# Side-chain substitutions in a minibinder against an RsiV family protein

The target was an RsiV family protein from Mariniflexile soesokkakense.

Target sequence: KINSYQHNSLNRHTEYKNYTINFNYPLLNDSYNRTNGNFNKFINDYYINITKIESDIMASKLLCDSIEAITFKEERFIDYKIYNVNDRLVSVLFYKENFYSGAMHPSYSFDCFNFDLIRGVFMKYEDFFTQGSEEELVEIINETINKQIGKGKMYYDCWEVSSDDFFISKNNFVFNDTYIEFYFDDCVICPSYTGTYSIELPLTDLRSVLKKYGLNSLIF

Starting binder sequence: MTREEIIEKVKKLKPGEKIKLEFPDYTATGQRYPDKDENGKSIYNILKRDKDGHFIEVLIFKS

Computed backbone of the complex, before any changes:
Amino acid sequence: KINSYQHNSLNRHTEYKNYTINFNYPLLNDSYNRTNGNFNKFINDYYINITKIESDIMASKLLCDSIEAITFKEERFIDYKIYNVNDRLVSVLFYKENFYSGAMHPSYSFDCFNFDLIRGVFMKYEDFFTQGSEEELVEIINETINKQIGKGKMYYDCWEVSSDDFFISKNNFVFNDTYIEFYFDDCVICPSYTGTYSIELPLTDLRSVLKKYGLNSLIF
Amino acid sequence: MTREEIIEKVKKLKPGEKIKLEFPDYTATGQRYPDKDENGKSIYNILKRDKDGHFIEVLIFKS
């Protein structure tokens, strides 16, 4: 039996309050599985809490002393991509973009979440990979980067990730039945002009570091 | 239109401008933000959505 999700949108446009909000997010059918409700509660109460976000925008504008900051049209944007959804887990990537008054440009993030629908909790590196595997995984990542550069699929001036930088991002990944994709901050694996923030690792390359057996049984 | 041609078209935008490009299986919306970063680089965004409006990918780059 396969779990499913619904696409949801929440949009706010205010002319006199000078902001726009466009949130796109998935919700699971919580009548199917009670832990689907735990995932939905995280989304609704933490990730897209529209009432708090609007309150924060207005509070920030009231603290500003300048007409330019008060009249600046702030933006809050969230969108997502499902990498995996079944009766055991959800693997989802969120793209978040916030444009604040006074900023030169938006701030953005790629937030990866892996939610265990059996236990009702978020999973971490240690739920997928063998203990102490981080250094070996960095080697696999860097081999993959070098191969992609050699094939012309990544810019030649992208570079290897350091173990320290990987440690910071080691929980920031999504996966499907064929690959795991790690997302990094700007300038961690490539220069800003490339627009490249992630690396895909085929599951077949990860057998030595994965906790569970089989290509089609990543964590199960 | 190739990915590189889309990037080059977006790079030609004036600060604060936006462009929407329609293709048979996706749309690409590009924009150039009005200010430059701390290193004097312009910041660009290209957001791709499928024909049902679902997010495919975003490319955020500086030039």

All structures were predicted, and each binding outcome was computed from them rather than measured.

## 1. Asparagine in place of Arg49

Predicted engagement of the target waned with asparagine in place of the binder's Arg49. The arginine, on strand 3, had formed a salt bridge with target Asp79, whereas the mutant could not be placed reliably. Asparagine was probably too short to carry a polar group to that part of the target.

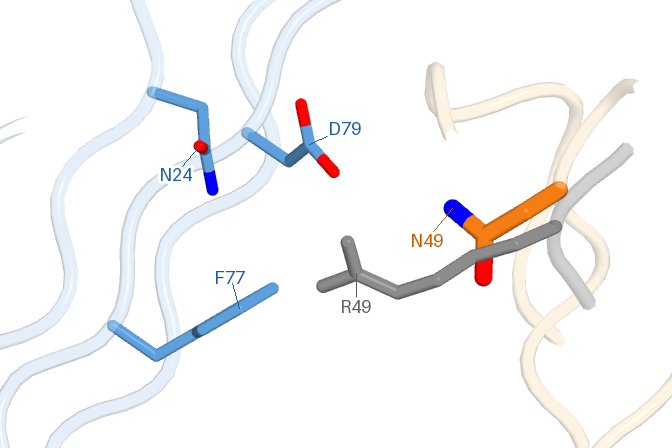
Asparagine (orange) in place of binder Arg49 (gray), with target Asn24, Phe77 and Asp79 (blue). In every panel, a dashed line is a polar contact in that particular model; the text follows the consensus of the predictions, so the two can differ.

## 2. Aspartate in place of Glu38

Modelled binding held with aspartate in place of the binder's Glu38. This loop glutamate had only grazed target Met104, and the shorter aspartate made no lasting contact, so there was apparently little to lose. The starting design was retained.

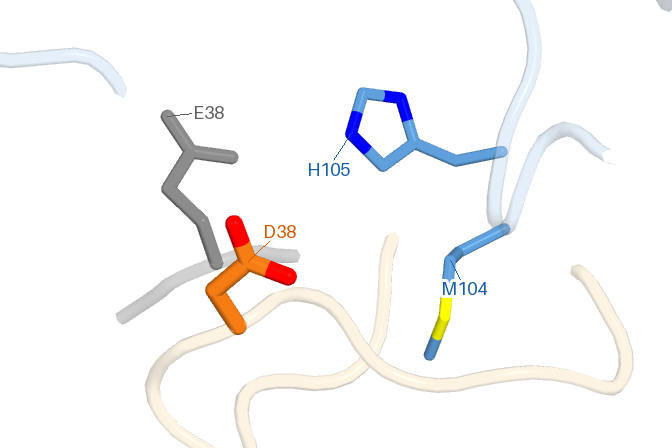
Aspartate in place of binder Glu38, with target Met104 and His105.

## 3. Tyrosine in place of Asn45

With tyrosine in place of Asn45, the binder's predicted grip was looser than before. The asparagine had hydrogen-bonded from strand 3 to target Tyr95 and Glu97, and the mutant's position was uncertain. A bulky ring probably could not reproduce the bonding geometry of the compact amide.

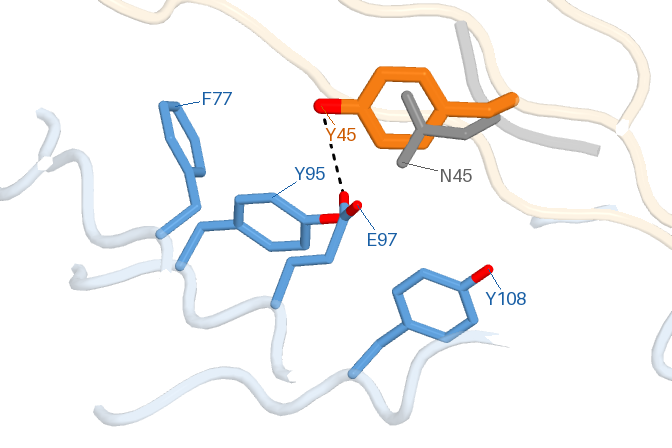
Tyrosine in place of binder Asn45, with target Phe77, Tyr95, Glu97 and Tyr108.

## 4. Glutamine in place of Phe55

With glutamine in place of Phe55, the binder was predicted to underperform the best design so far. The phenylalanine, on strand 4, had rested against target Asp79, Lys81 and Tyr95, and no dependable complex emerged without it. Despite its charged residues, this patch seemed to suit a broad, flat ring better than a flexible amide.

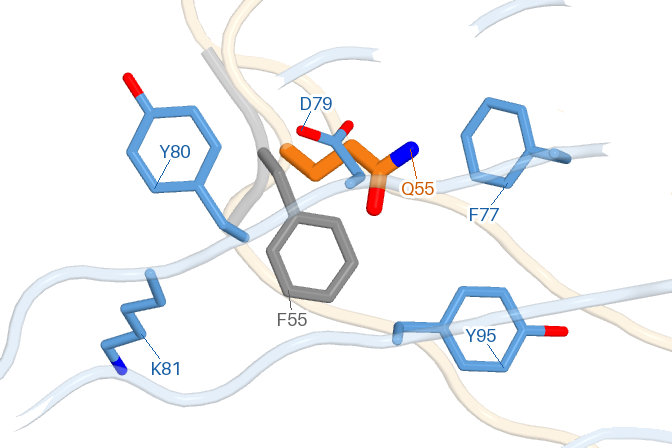
Glutamine in place of binder Phe55, overlaid on the earlier design's pose, with target Phe77, Asp79, Tyr80, Lys81 and Tyr95.

## 5. Threonine in place of Ile60

Computed engagement weakened with threonine in place of the binder's Ile60. The isoleucine had packed from strand 4 against target Tyr95 and Tyr108, while the mutant's contacts could not be established. Threonine kept the branched shape but was smaller and more polar, probably a poorer match for those aromatic rings.

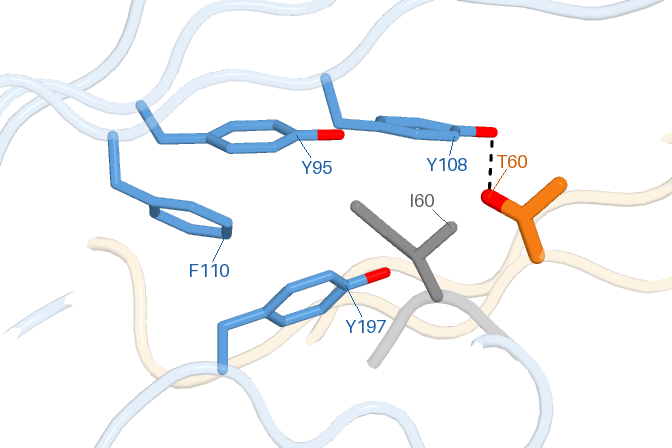
Threonine in place of binder Ile60, with target Tyr95, Tyr108, Phe110 and Tyr197.

## 6. Tyrosine in place of Arg49

Predicted binding improved with tyrosine in place of the binder's Arg49, and this mutant became the best design so far. The salt bridge to target Asp79 gave way to light contact with that residue and target Phe77, while binder Leu47 gained packing against target Tyr95. The charge pair was therefore dispensable. The tyrosine's own contacts hardly explained the gain, which may have come from a better fit of the neighbouring leucine.

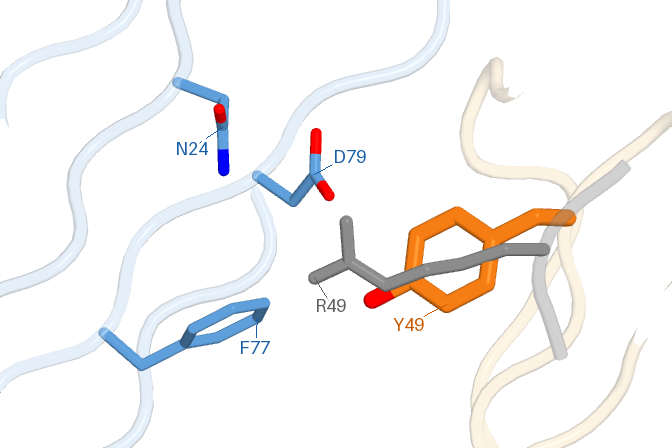
Tyrosine in place of binder Arg49, with target Asn24, Phe77 and Asp79.

## 7. Aspartate in place of Asn45

With aspartate in place of Asn45, the binder's modelled grip was far looser than before. The asparagine had hydrogen-bonded to target Glu97, and the mutant found no well-defined position. Although almost the same size, aspartate lacked the amide's hydrogen-bond donor and brought a negative charge that the glutamate would be expected to repel.

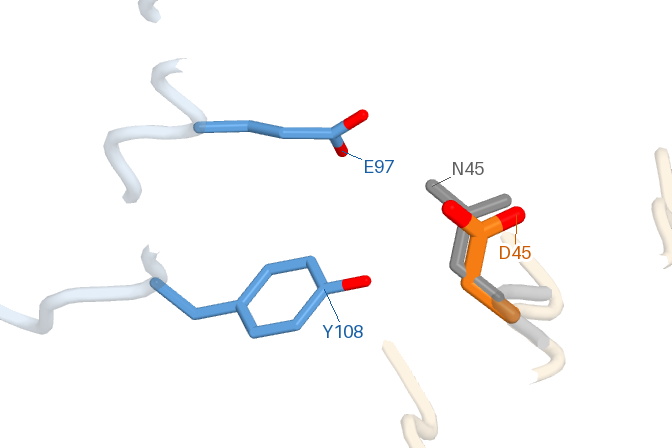
Aspartate in place of binder Asn45, with target Glu97 and Tyr108.

## 8. Threonine in place of Ile60, alongside Tyr49

With threonine in place of Ile60, the binder carrying Tyr49 was predicted to fall short of the best design so far. Here the isoleucine had touched target Tyr95, Tyr108 and Tyr197, with a backbone hydrogen bond to the last. The mutant again lacked a reliable placement, suggesting that the gain at position 49 had not removed the need for nonpolar packing here.

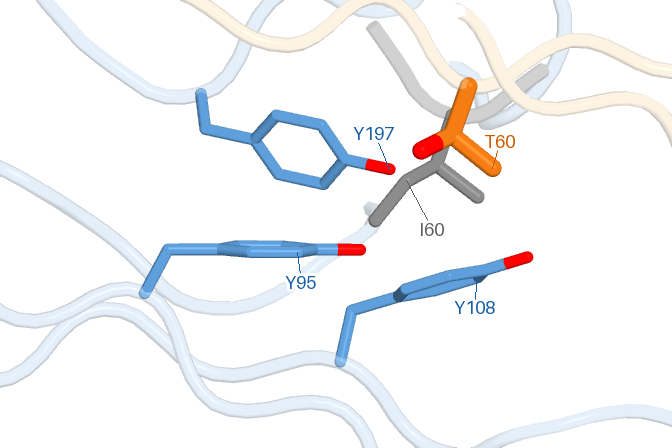
Threonine in place of binder Ile60, with target Tyr95, Tyr108 and Tyr197.

## 9. Leucine in place of Ile56

Predicted engagement persisted essentially unchanged with leucine in place of the binder's Ile56. The isoleucine, on strand 4, had only brushed target Lys81, and the leucine made a backbone hydrogen bond to it. That bond brought no evident advantage, and the substitution was not carried forward.

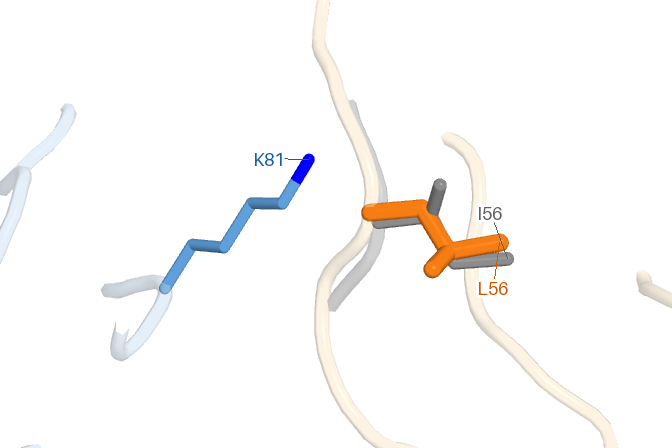
Leucine in place of binder Ile56, with target Lys81.

## 10. Phenylalanine in place of Tyr49

Computed binding worsened with phenylalanine in place of the binder's Tyr49. The tyrosine had made only glancing contact with target Phe77 and Asp79, yet removing its hydroxyl left the complex uncertain. Together with the arginine and asparagine results, this suggested a preference for a long side chain with a polar tip, although no specific bond accounted for the hydroxyl's value.

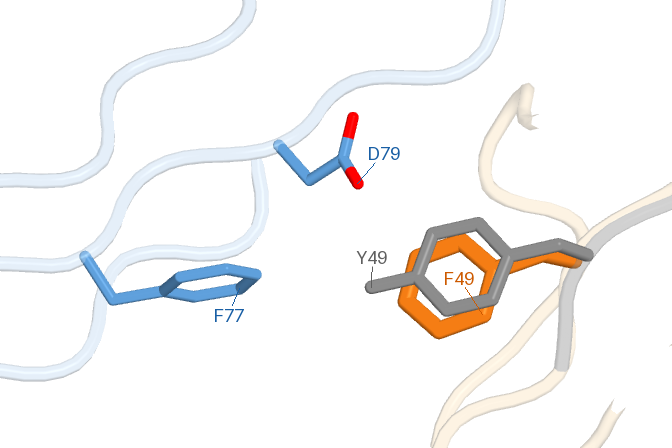
Phenylalanine in place of binder Tyr49, with target Phe77 and Asp79.

## 11. Serine in place of Ile60

With serine in place of Ile60, the binder's predicted grip was much looser than before. The isoleucine had lain against target Tyr95, Tyr108 and Tyr197, and the mutant had no trustworthy bound arrangement. Serine offered even less nonpolar surface than threonine and fared worse, consistent with a need for hydrophobic bulk among these rings.

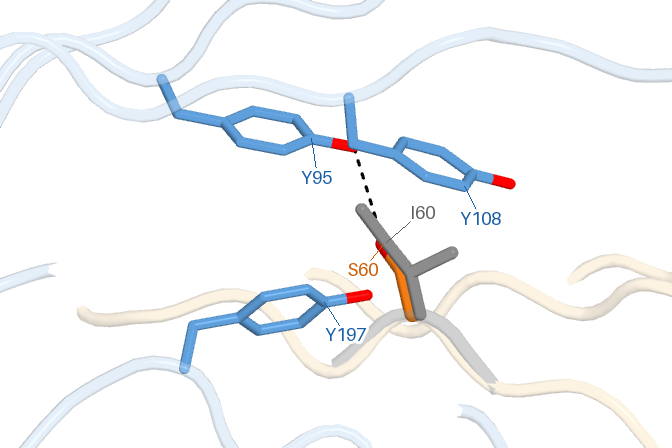
Serine in place of binder Ile60, with target Tyr95, Tyr108 and Tyr197.

## 12. Tyrosine in place of Arg3

With tyrosine in place of Arg3, the binder was predicted to roughly match the best design so far. The arginine, on helix 1, had skimmed target Thr194, Gly195 and Thr196, while the tyrosine made no consistent contact. Binder Phe61 also lost its packing against target Tyr193. These contacts seemed to contribute little, and the substitution was not kept.

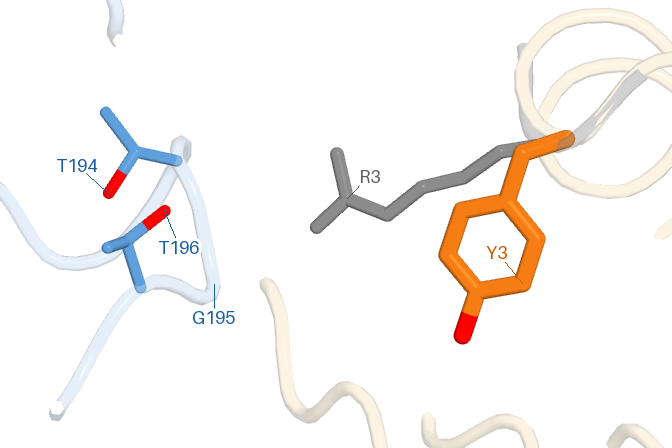
Tyrosine in place of binder Arg3, with target Thr194, Gly195 and Thr196.

## 13. Proline in place of Val58

Modelled engagement waned with proline in place of the binder's Val58. The valine had sat against target Tyr95 and Phe110, but the mutant's contacts were unresolved. Proline, with its constrained backbone and missing amide hydrogen, may have distorted strand 4, which carried several interface side chains.

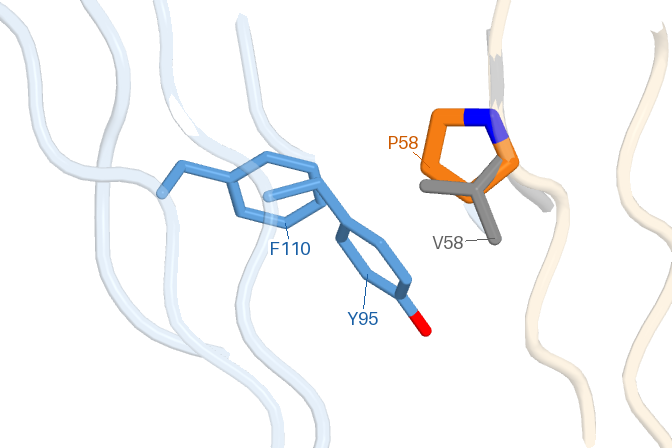
Proline in place of binder Val58, with target Tyr95 and Phe110.

## 14. Phenylalanine in place of Val58

Predicted binding worsened sharply with phenylalanine in place of the binder's Val58. No convincing arrangement replaced the valine's fit against target Tyr95 and Phe110. Since both side chains were hydrophobic, the likely problem was size and shape, with a large ring crowding a space suited to a small branched group.

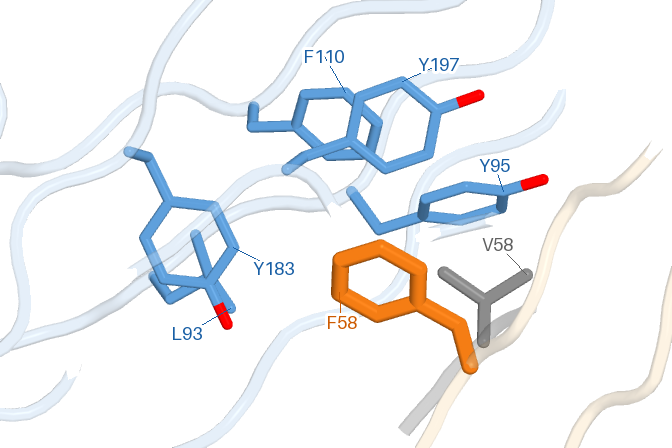
Phenylalanine in place of binder Val58, with target Leu93, Tyr95, Phe110, Tyr183 and Tyr197.

## 15. Glutamate in place of Leu47

With glutamate in place of Leu47, the binder's computed grip was far looser than before. The leucine had packed from strand 3 against target Phe77 and Tyr95, and the mutant could not be positioned with confidence. Burying a carboxylate against these rings would probably have cost it favorable contact with water, and target Glu97 may have added repulsion.

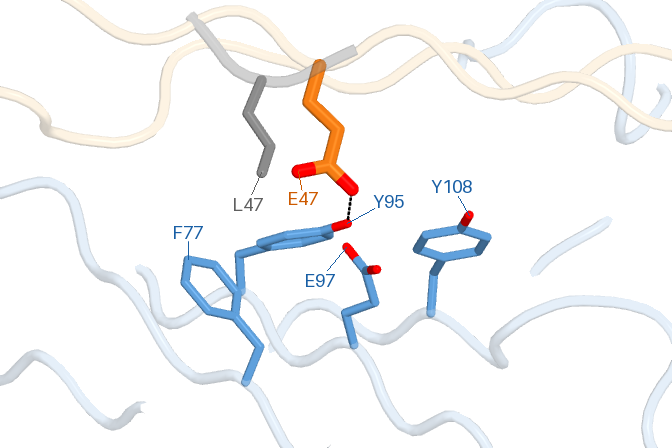
Glutamate in place of binder Leu47, with target Phe77, Tyr95, Glu97 and Tyr108.

## 16. Methionine in place of Ile43

With methionine in place of Ile43, the binder was predicted to outbind the best design so far by a wide margin, and the substitution was carried forward. The isoleucine, on strand 3, had packed only against target His105, whereas methionine also reached target Tyr108. Binder Lys62 gained packing against target His105 as well. The longer, unbranched side chain apparently extended to aromatic surface beyond the reach of isoleucine.

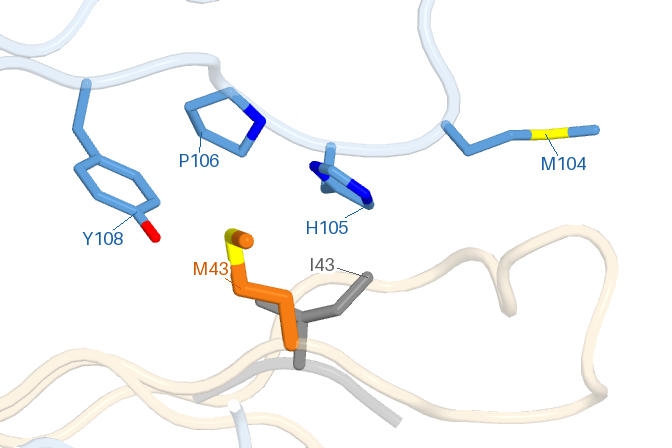
Methionine in place of binder Ile43, with target Met104, His105, Pro106 and Tyr108.

## 17. Methionine in place of Lys62

Predicted engagement intensified with methionine in place of the binder's Lys62, and this mutant became the best design so far. The lysine, on strand 4, had both hydrogen-bonded to and leaned on target His105. Methionine lay against target Ser192 instead, while binder Met43 added contact with target Pro106. The new packing, perhaps helped by having no charge to partly bury, seemed to outweigh the lost hydrogen bond.

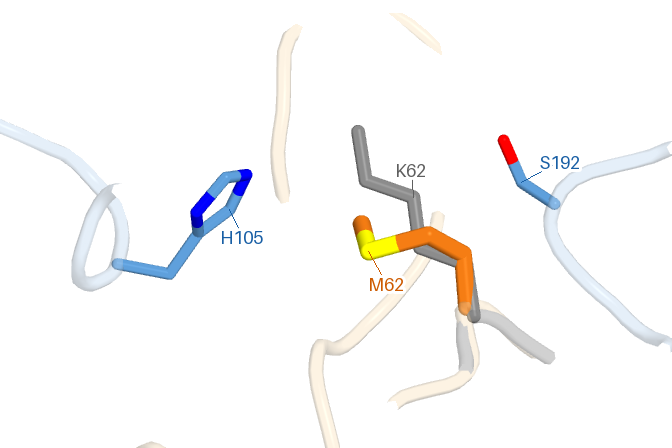
Methionine in place of binder Lys62, with target His105 and Ser192.

## 18. Lysine in place of Leu59

With lysine in place of Leu59, the binder's predicted grip was about as tight as before. Both side chains packed from strand 4 against target Gly195, and lysine added a hydrogen bond to the backbone of target Thr194. That bond may merely have replaced bonds to water, and the substitution was not kept.

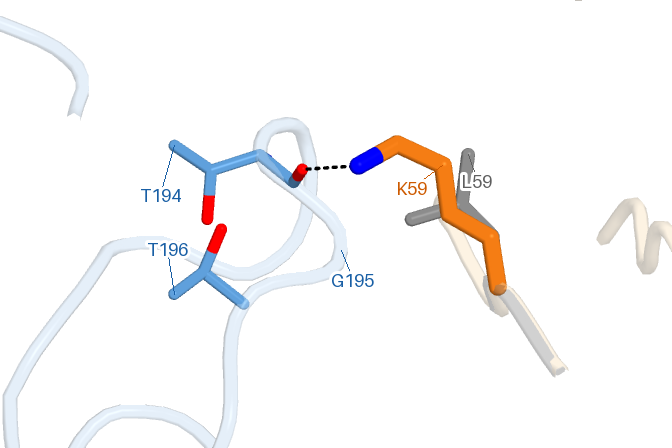
Lysine in place of binder Leu59, with target Thr194, Gly195 and Thr196.

## The final design and the target's preferences

The best design overall was mutant 17, which combined methionine in place of Ile43, tyrosine in place of Arg49 and methionine in place of Lys62. Its predicted binding was far better than that of the starting design, and its interface was modelled with confidence.

Final binder sequence: MTREEIIEKVKKLKPGEKIKLEFPDYTATGQRYPDKDENGKSMYNILKYDKDGHFIEVLIFMS

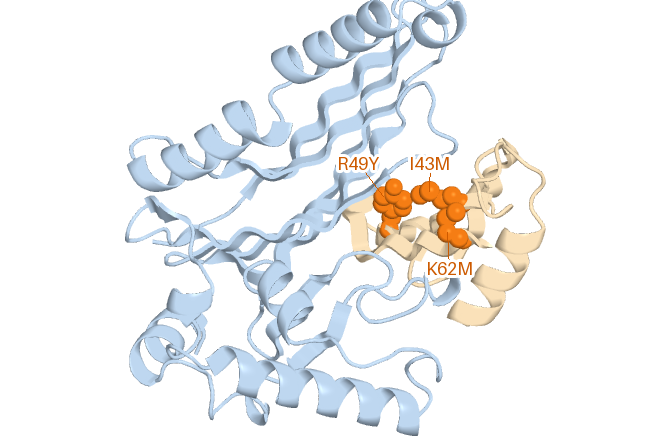
The whole final complex, with the target in pale blue, the binder in pale orange and the side chains that differ from the start as orange spheres.

The predictions favored a binder whose strands 3 and 4 laid nonpolar side chains of suitable size on the target's aromatic surface around Tyr95. Binder Leu47, Phe55, Val58 and Ile60 all touched that residue, with Leu47 also meeting target Phe77, Val58 meeting target Phe110, and Ile60 reaching target Tyr108, Phe110 and Tyr197. Beside this packing, the small neutral amide of binder Asn45 was the preferred partner for target Glu97. Binder Tyr33 also bonded to that glutamate but was never varied.

Around this core, the predictions favored flexible methionines at binder positions 43 and 62, the first spanning target His105, Pro106 and Tyr108 and the second meeting target Ser192. At binder position 49 they favored tyrosine, hydroxyl included. They were indifferent to the substitutions tried at binder positions 3, 38, 56 and 59, even where a hydrogen bond was added. They weighed against negative charge at binder positions 45 and 47, large rings at 45 and 58, proline at 58, asparagine or phenylalanine at 49, and smaller polar side chains at 55 and 60.